# A nanobody against a Bacillota stress responsive protein

The target was a stress responsive protein from Bacillota, possibly a single domain of it. The site combined a helical surface with an adjoining β-strand.

Target sequence: MIRHVVCFRFKESEKSALGAAKELLLSMDGKVPSAKKIAVHLDELKSARSFDLMLEVWLEDFAALEEYQRDAYHAGTVKPFMHEKGETSVSMDFTE

Starting nanobody (VHH): QVQLVESGGGLVQAGGSLRLSCAASGFTVSDYDAAWYRQAPGKEREWVAAILAIGDATRYADSVKGRFTISRDNAKNTVYLQMNSLKPEDTAVYYCNVDVVERSGIIRFYWGQGTQVTVSA

Backbone model:
């Protein structure tokens, strides 16, 4: 099983959308078959180096990650919202 | 400094063709994954096609597979979407997106302003 982790920083003008982003990301559970588990957390410290939102997705393997990235709901609904509101991200992928 | 500018949209009859261009400046577009998205009136934005930096691998949404081709011209620093056999359902604003990896390792999301494609019956 692999874990796909992404931290997003939103545009300053869009930070009010972080709550909606969290709900949208969590909505992939049950709609994106390859995503076995989803966790989303908002940053509370708000330091100069902090990101705004962390997404974690549990997937069977790296082939499932490719299916996740191409999934119709993820690619057509979730990713456009995150890319419209977000400015930057960082990611980490690993086997557990 | 970094900019994406879409062009090539317009009005076309069903069955026709258009080629969209996404001209990049401020970075080398072939170093990164690029994608086309579209948004029809009253609908959510949907992914259409992607071209990956590694191996120039391409991906397509089922609704456009076999009709649309994404490509890249490194000399012109431009990503293309060749759209053939156009249908009225393809009517939308088309957006180019590139996820640029900066020296720090941070991925920055760039979008163009969009180009309108209208397919009449």
């Amino acid at each position: 099983m692999i874990r796909h982790v992404v931290c997003f920083r939103f545009k300053e003008s869009e930070k009010s959308a972080l709550g909606a982003a969290k709900e949208l990301l969590l909505s992939m559970d049950g709609k994106v078959p390859s995503a076995k588990k989803i966790a989303v957390h908002l940053d509370e410290l708000k330091s100069a180096r902090s990101f705004d939102l962390m997404l974690e997705v549990w997937l069977e393997d790296f082939a499932a990650l490719e299916e996740y990235q191409r999934d119709a709901y993820h690619a057509g609904t979730v990713k456009p919202f995150m890319h419209e509101k977000g400015e930057t991200s960082v990611s980490m992928d690993f086997t557990e | 400094q970094v900019q994406l500018v879409e062009s090539g949209g317009g009005l076309v009859q069903a069955g026709g063709s258009l080629r969209l261009s996404c001209a990049a400046s401020g970075f080398t577009v072939s170093d990164y994954d690029a994608a086309w998205y579209r948004q029809a009136p009253g609908k959510e934005r949907e992914w259409v096609a992607a071209i990956l930096a590694i191996g120039d691998a391409t991906r397509y949404a089922d609704s456009v597979k076999g009709r649309f081709t994404i490509s890249r011209d490194n000399a012109k620093n431009t990503v293309y979407l060749q759209m053939n056999s156009l249908k009225p359902e393809d009517t939308a604003v088309y957006y180019c997106n590139v996820d640029v990896v900066e020296r720090s390792g941070i991925i920055r999301f760039y979008w163009g302003q969009g180009t309108q494609v209208t397919v009449s019956a």

Residues are numbered sequentially along each chain, not by an antibody scheme. All structures and binding outcomes here were computed, not measured.

At the start, the binder's CDR3 ran along the target strand from Glu87 to Val90, pairing with its backbone. CDR2 and the framework lay against the helical surface, which included the target's Arg70, Ala75, Pro80 and His83. Each design was made from the running best and compared with it.

## CDR3 between strand and helix

The first design changed isoleucine 106 to methionine and phenylalanine 109 to leucine. Ile106 had rested on the target's Thr88 and Val90, while Phe109 lay against Phe8, His83, Gly86 and Ser89 and made a backbone hydrogen bond with Glu87. Predicted affinity decreased sharply, and the complex could not be modelled with confidence. Leucine may have been a poor substitute for a flat ring, but either mutation could have been responsible.

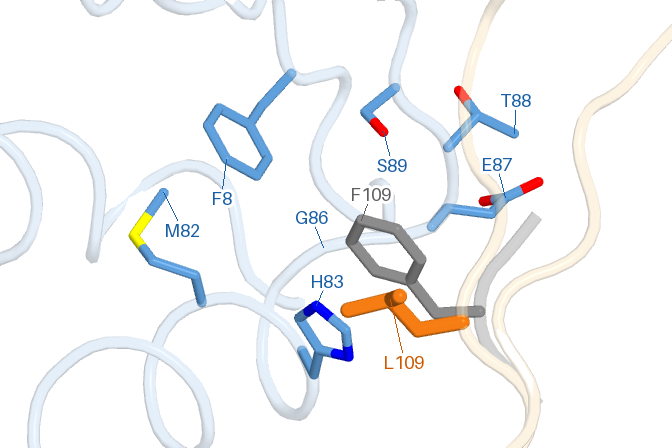
Phenylalanine 109 to leucine, laid onto the earlier pose near target Phe8, His83 and Glu87, with the old side chain gray, the new one orange and target residues blue. Only one of the repeated predictions is pictured each time, with dashes for its possible hydrogen bonds; only those that persist from model to model count as bonds in the text.

Next came isoleucine 107 to threonine with phenylalanine 109 to glycine. Ile107 had paired through its backbone with the target's Ser89, close to where the Phe109 ring sat. The result was a decrease in predicted affinity, with no reliable pose. Glycine would have vacated the ring's niche and loosened the backbone, although the two mutations were not separated here.

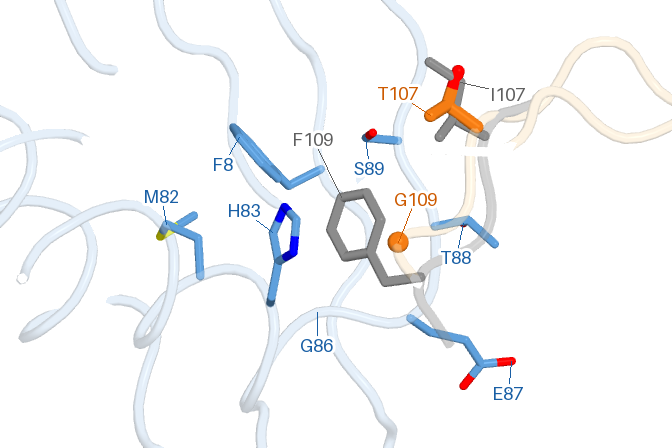
Phenylalanine 109 to glycine and isoleucine 107 to threonine, with target Phe8, His83 and Ser89.

Asparagine 97 to leucine was then combined with phenylalanine 109 to arginine. Asn97 had only grazed the target's His83, which Phe109 also contacted. Predicted affinity decreased steeply, and the binder's placement was uncertain. A charge beside the target's Phe8 was a plausible cost, though the leucine may have contributed.

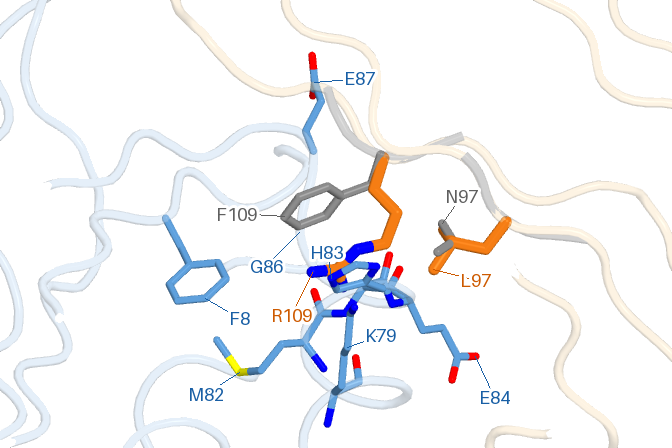
Phenylalanine 109 to arginine and asparagine 97 to leucine, laid onto the earlier pose near target Phe8, Lys79 and His83.

Phenylalanine 109 to aspartate was tried alone, replacing the ring that bridged the target's Phe8 and His83. This brought a large decrease in predicted affinity and no trustworthy pose, so the starting nanobody remained the running best. Together with the leucine, glycine and arginine designs, it suggested that this niche needed a broad, nonpolar side chain.

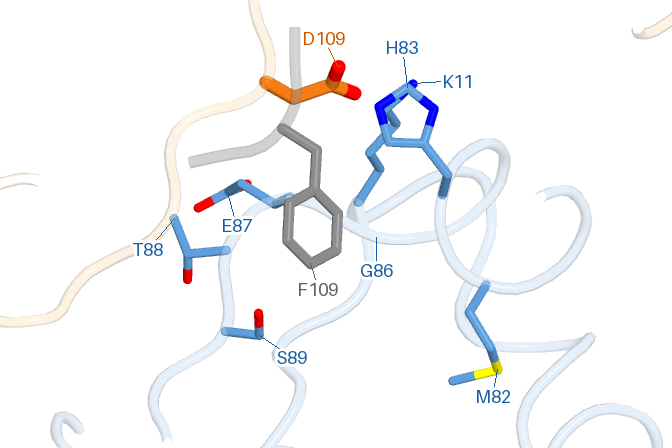
Phenylalanine 109 to aspartate, with target Met82, His83 and Glu87.

## Around the target's His83

Another single mutation took asparagine 97 to methionine, at the position that just reached the target's His83. Predicted affinity increased, and this became the running best. Met97 now packed against His83, probably because a longer, flexible, nonpolar side chain could lie across the imidazole. The binder's Tyr37 also gained a hydrogen bond to the target's Pro80 backbone, and Ile54 settled on Gln69 and Arg70, while some packing by Arg59, Phe109 and Trp111 was lost.

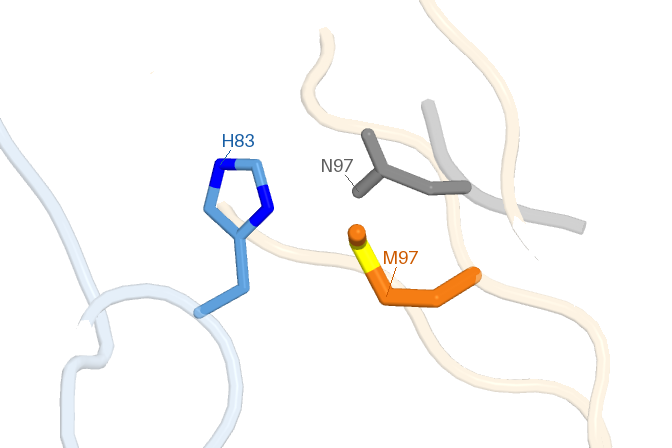
Asparagine 97 to methionine, with target His83.

The following design paired isoleucine 54 to serine with methionine 97 to asparagine. Ile54, in CDR2, had lain on the target's Glu66, Gln69 and Arg70, and Met97 on His83. Predicted affinity decreased. Ser54 found no lasting contact, Asn97 again only brushed His83, and the Tyr37 hydrogen bond disappeared. Both mutations traded nonpolar surface for a smaller polar group, so both may have cost packing.

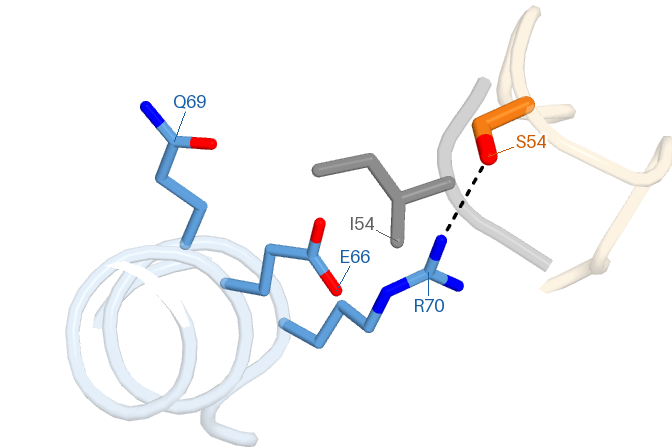
Isoleucine 54 to serine, with target Glu66, Gln69 and Arg70.

Aspartate 99 to lysine was tested with isoleucine 106 to methionine. Asp99 had hydrogen-bonded to the target's His83, and Ile106 had covered Thr88 and Val90. The pair decreased predicted affinity and left the pose unresolved. Lysine would have put a positive charge near the target's Lys79, and methionine lacked the β-branching that favors strands; neither explanation was tested alone.

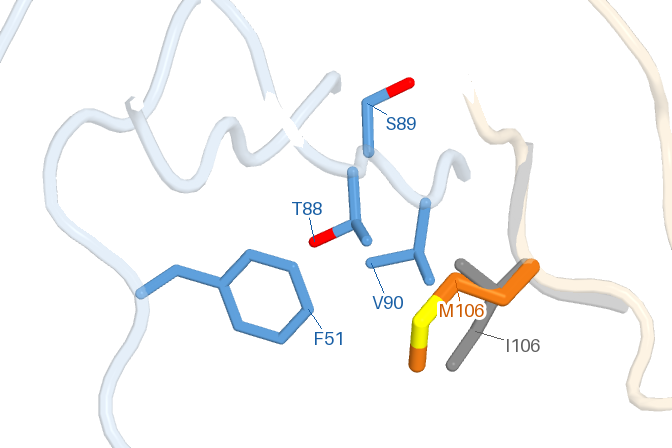
Isoleucine 106 to methionine, with target Thr88, Ser89 and Val90.

## Opposite the target's Ser89 and Arg70

Isoleucine 107 to threonine was then made by itself, at the residue whose backbone paired with the target's Ser89. Predicted affinity increased, and Thr107 joined Met97 in the running best. The backbone bond persisted, while the Tyr37 hydrogen bond and the Ile54 packing on Gln69 and Arg70 were lost, so the contacts did not explain the gain. Threonine may have kept the strand-favoring branch while exposing less hydrophobic surface. The earlier decrease with Gly109 now looked attributable to the glycine.

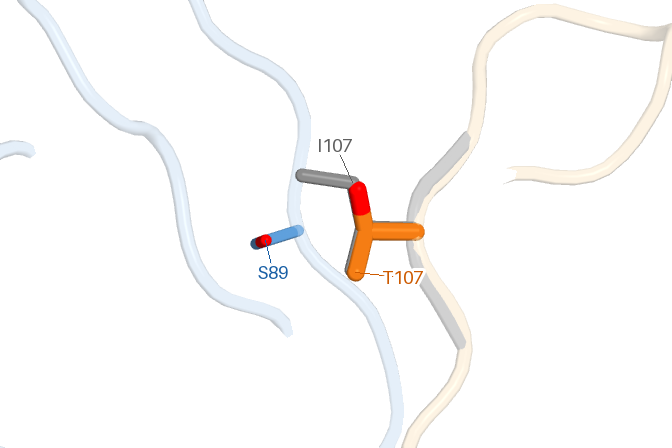
Isoleucine 107 to threonine, with target Ser89.

Isoleucine 54 to leucine came next, with threonine 107 to asparagine. Ile54 by then only skimmed the target's Arg70, and Thr107 held the backbone bond to Ser89. This time predicted affinity decreased. Leu54 reached Glu66, and Asn107 kept the bond and added packing on Ser89, but the binder's Arg59 came close to the like-charged Arg70. That repulsion, or asparagine's weaker preference for strands, may have outweighed the new contacts.

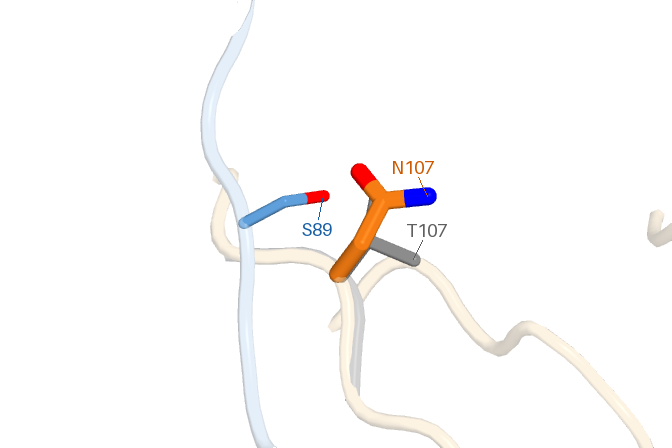
Threonine 107 to asparagine, with target Ser89.

Two CDR2 mutations followed, leucine 52 to phenylalanine and isoleucine 54 to leucine. Leu52 had leaned on the target's Arg70, which Ile54 touched lightly. Predicted affinity was essentially unchanged, and neither was kept. Phe52 stayed on Arg70, while Leu54 packed on Glu66 and hydrogen-bonded to Arg70 through its backbone. The apparent tolerance of Leu54 pointed tentatively to Asn107 as the previous design's liability.

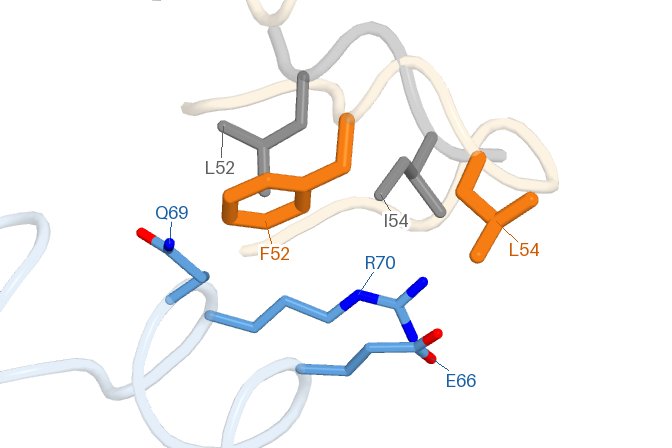
Leucine 52 to phenylalanine and isoleucine 54 to leucine, with target Glu66, Gln69 and Arg70.

## The helical face and the CDR3 backbone

Isoleucine 54 to valine was combined with aspartate 99 to proline. Both old residues were peripheral, Ile54 at the target's Arg70 and Asp99 now only brushing Lys79 and His83. Predicted affinity increased greatly, making this the running best. Val54 just reached Glu66 and Pro99 just reached His83, though Tyr37 regained its bond to Pro80 and the binder's Trp111 packed on Glu84. Such light contacts hardly explained the size of the gain. Proline may have stiffened CDR3 in a suitable shape, but its effect could not be separated from the valine's.

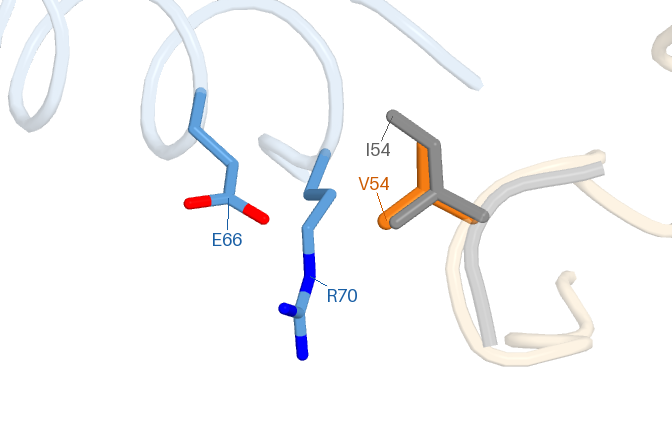
Isoleucine 54 to valine, with target Glu66 and Arg70.

The next design made proline 99 to glutamine and threonine 107 to isoleucine. Pro99 had sat at the edge of the target's His83, and Thr107 had paired with Ser89. A large decrease in predicted affinity followed, without a dependable pose. A more flexible loop or the more hydrophobic residue at 107 could have caused it.

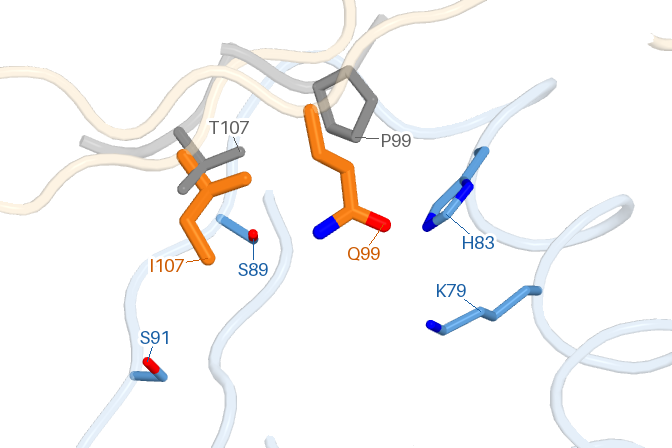
Proline 99 to glutamine and threonine 107 to isoleucine, with target Lys79, His83 and Ser89.

Leucine 52 to tyrosine altered only the CDR2 residue resting on the target's Arg70. Predicted affinity decreased. Tyr52 left Arg70 and made only glancing contact with Ala75, and the salt bridge from the binder's Asp33 to the target's Lys79 was lost. Since phenylalanine had been tolerated in an earlier context, the hydroxyl seemed a likelier problem than the ring.

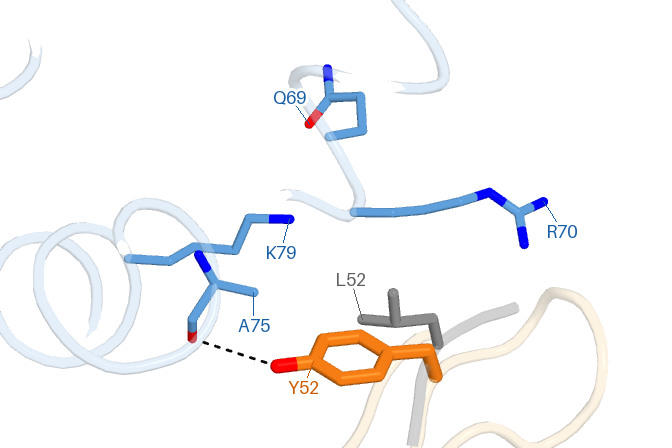
Leucine 52 to tyrosine, with target Arg70, Ala75 and Lys79.

Threonine 107 to isoleucine was then made alone, again opposite the target's Ser89. It decreased predicted affinity markedly. The backbone bond survived, so the contacts offered no explanation, but the preference for threonine had now appeared in both directions. This mutation could also have accounted for the decrease with Gln99, leaving proline's role unsettled.

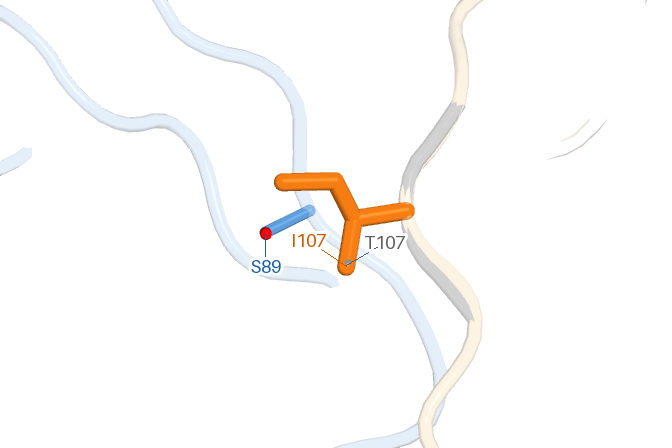
Threonine 107 to isoleucine, with target Ser89.

## The rims of the site

Glycine 105 to lysine changed a CDR3 residue that had scarcely met the target's Val90. Predicted affinity decreased heavily, and no convincing pose emerged. The loop may have needed a backbone conformation open mainly to glycine, or lacked room for a long, charged side chain.

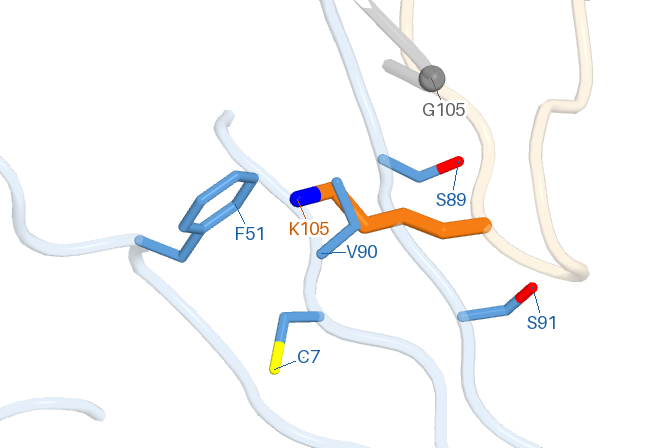
Glycine 105 to lysine, laid onto the earlier pose near target Phe51, Val90 and Ser91.

Aspartate 31 to glycine was paired with arginine 59 to phenylalanine. Asp31, in CDR1, had no stable target contact, while Arg59 hydrogen-bonded to the backbone of the target's Arg70. Predicted affinity increased, and both were carried forward. Gly31 stayed clear of the target, whereas Phe59 spread over Arg70, Ala72 and Ala75. The ring probably helped by covering the alanines and removing a positive charge beside Arg70, although a contribution from the glycine could not be excluded.

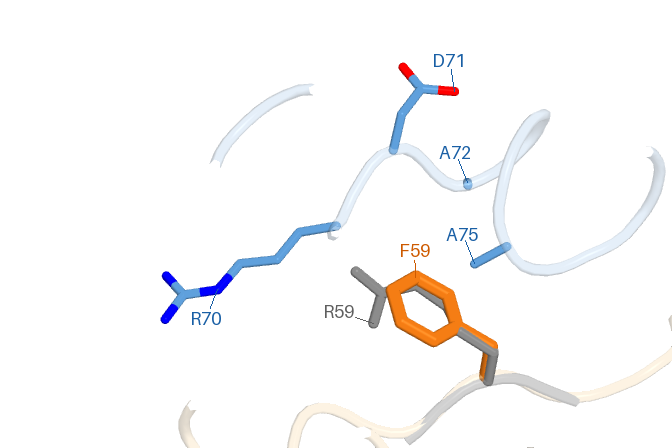
Arginine 59 to phenylalanine, with target Arg70, Ala72 and Ala75.

## The whole interface

That last design was the best overall, with a confidently modelled interface and a predicted affinity far above the start. It carried Gly31, Val54, Phe59, Met97, Pro99 and Thr107.

Final sequence: QVQLVESGGGLVQAGGSLRLSCAASGFTVSGYDAAWYRQAPGKEREWVAAILAVGDATFYADSVKGRFTISRDNAKNTVYLQMNSLKPEDTAVYYCMVPVVERSGITRFYWGQGTQVTVSA

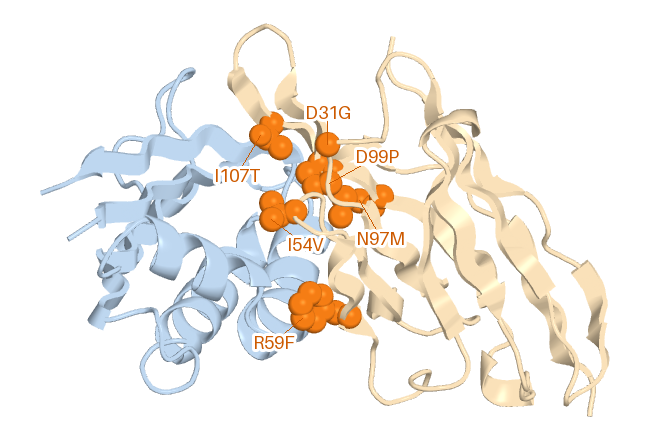
The final complex, with the target pale blue, the binder pale orange and side chains that differ from the start as orange spheres.

Along the target strand, the predictions favored a CDR3 that paired with the Glu87 and Ser89 backbone, with phenylalanine at binder position 109 between the target's Phe8 and His83, and small, polar, branched threonine at 107. They supported keeping Gly105 and, less certainly, Ile106 over the target's Thr88 and Val90.

On the helical face they favored nonpolar packing: methionine at 97 against the target's His83, leucine at 52 on Arg70, and probably phenylalanine at 59 over Ala72 and Ala75. Val54 and Pro99 were supported only as a pair. Salt bridges from the binder's Asp33, Arg45 and Arg108 to the target's Lys79, Glu84 and Glu87, respectively, completed the modelled interface but were never tested by mutation.

The predictions argued against small or charged residues at 109, lysine at 105, isoleucine at 107 and tyrosine at 52, and more tentatively against a positive charge beside the target's Arg70.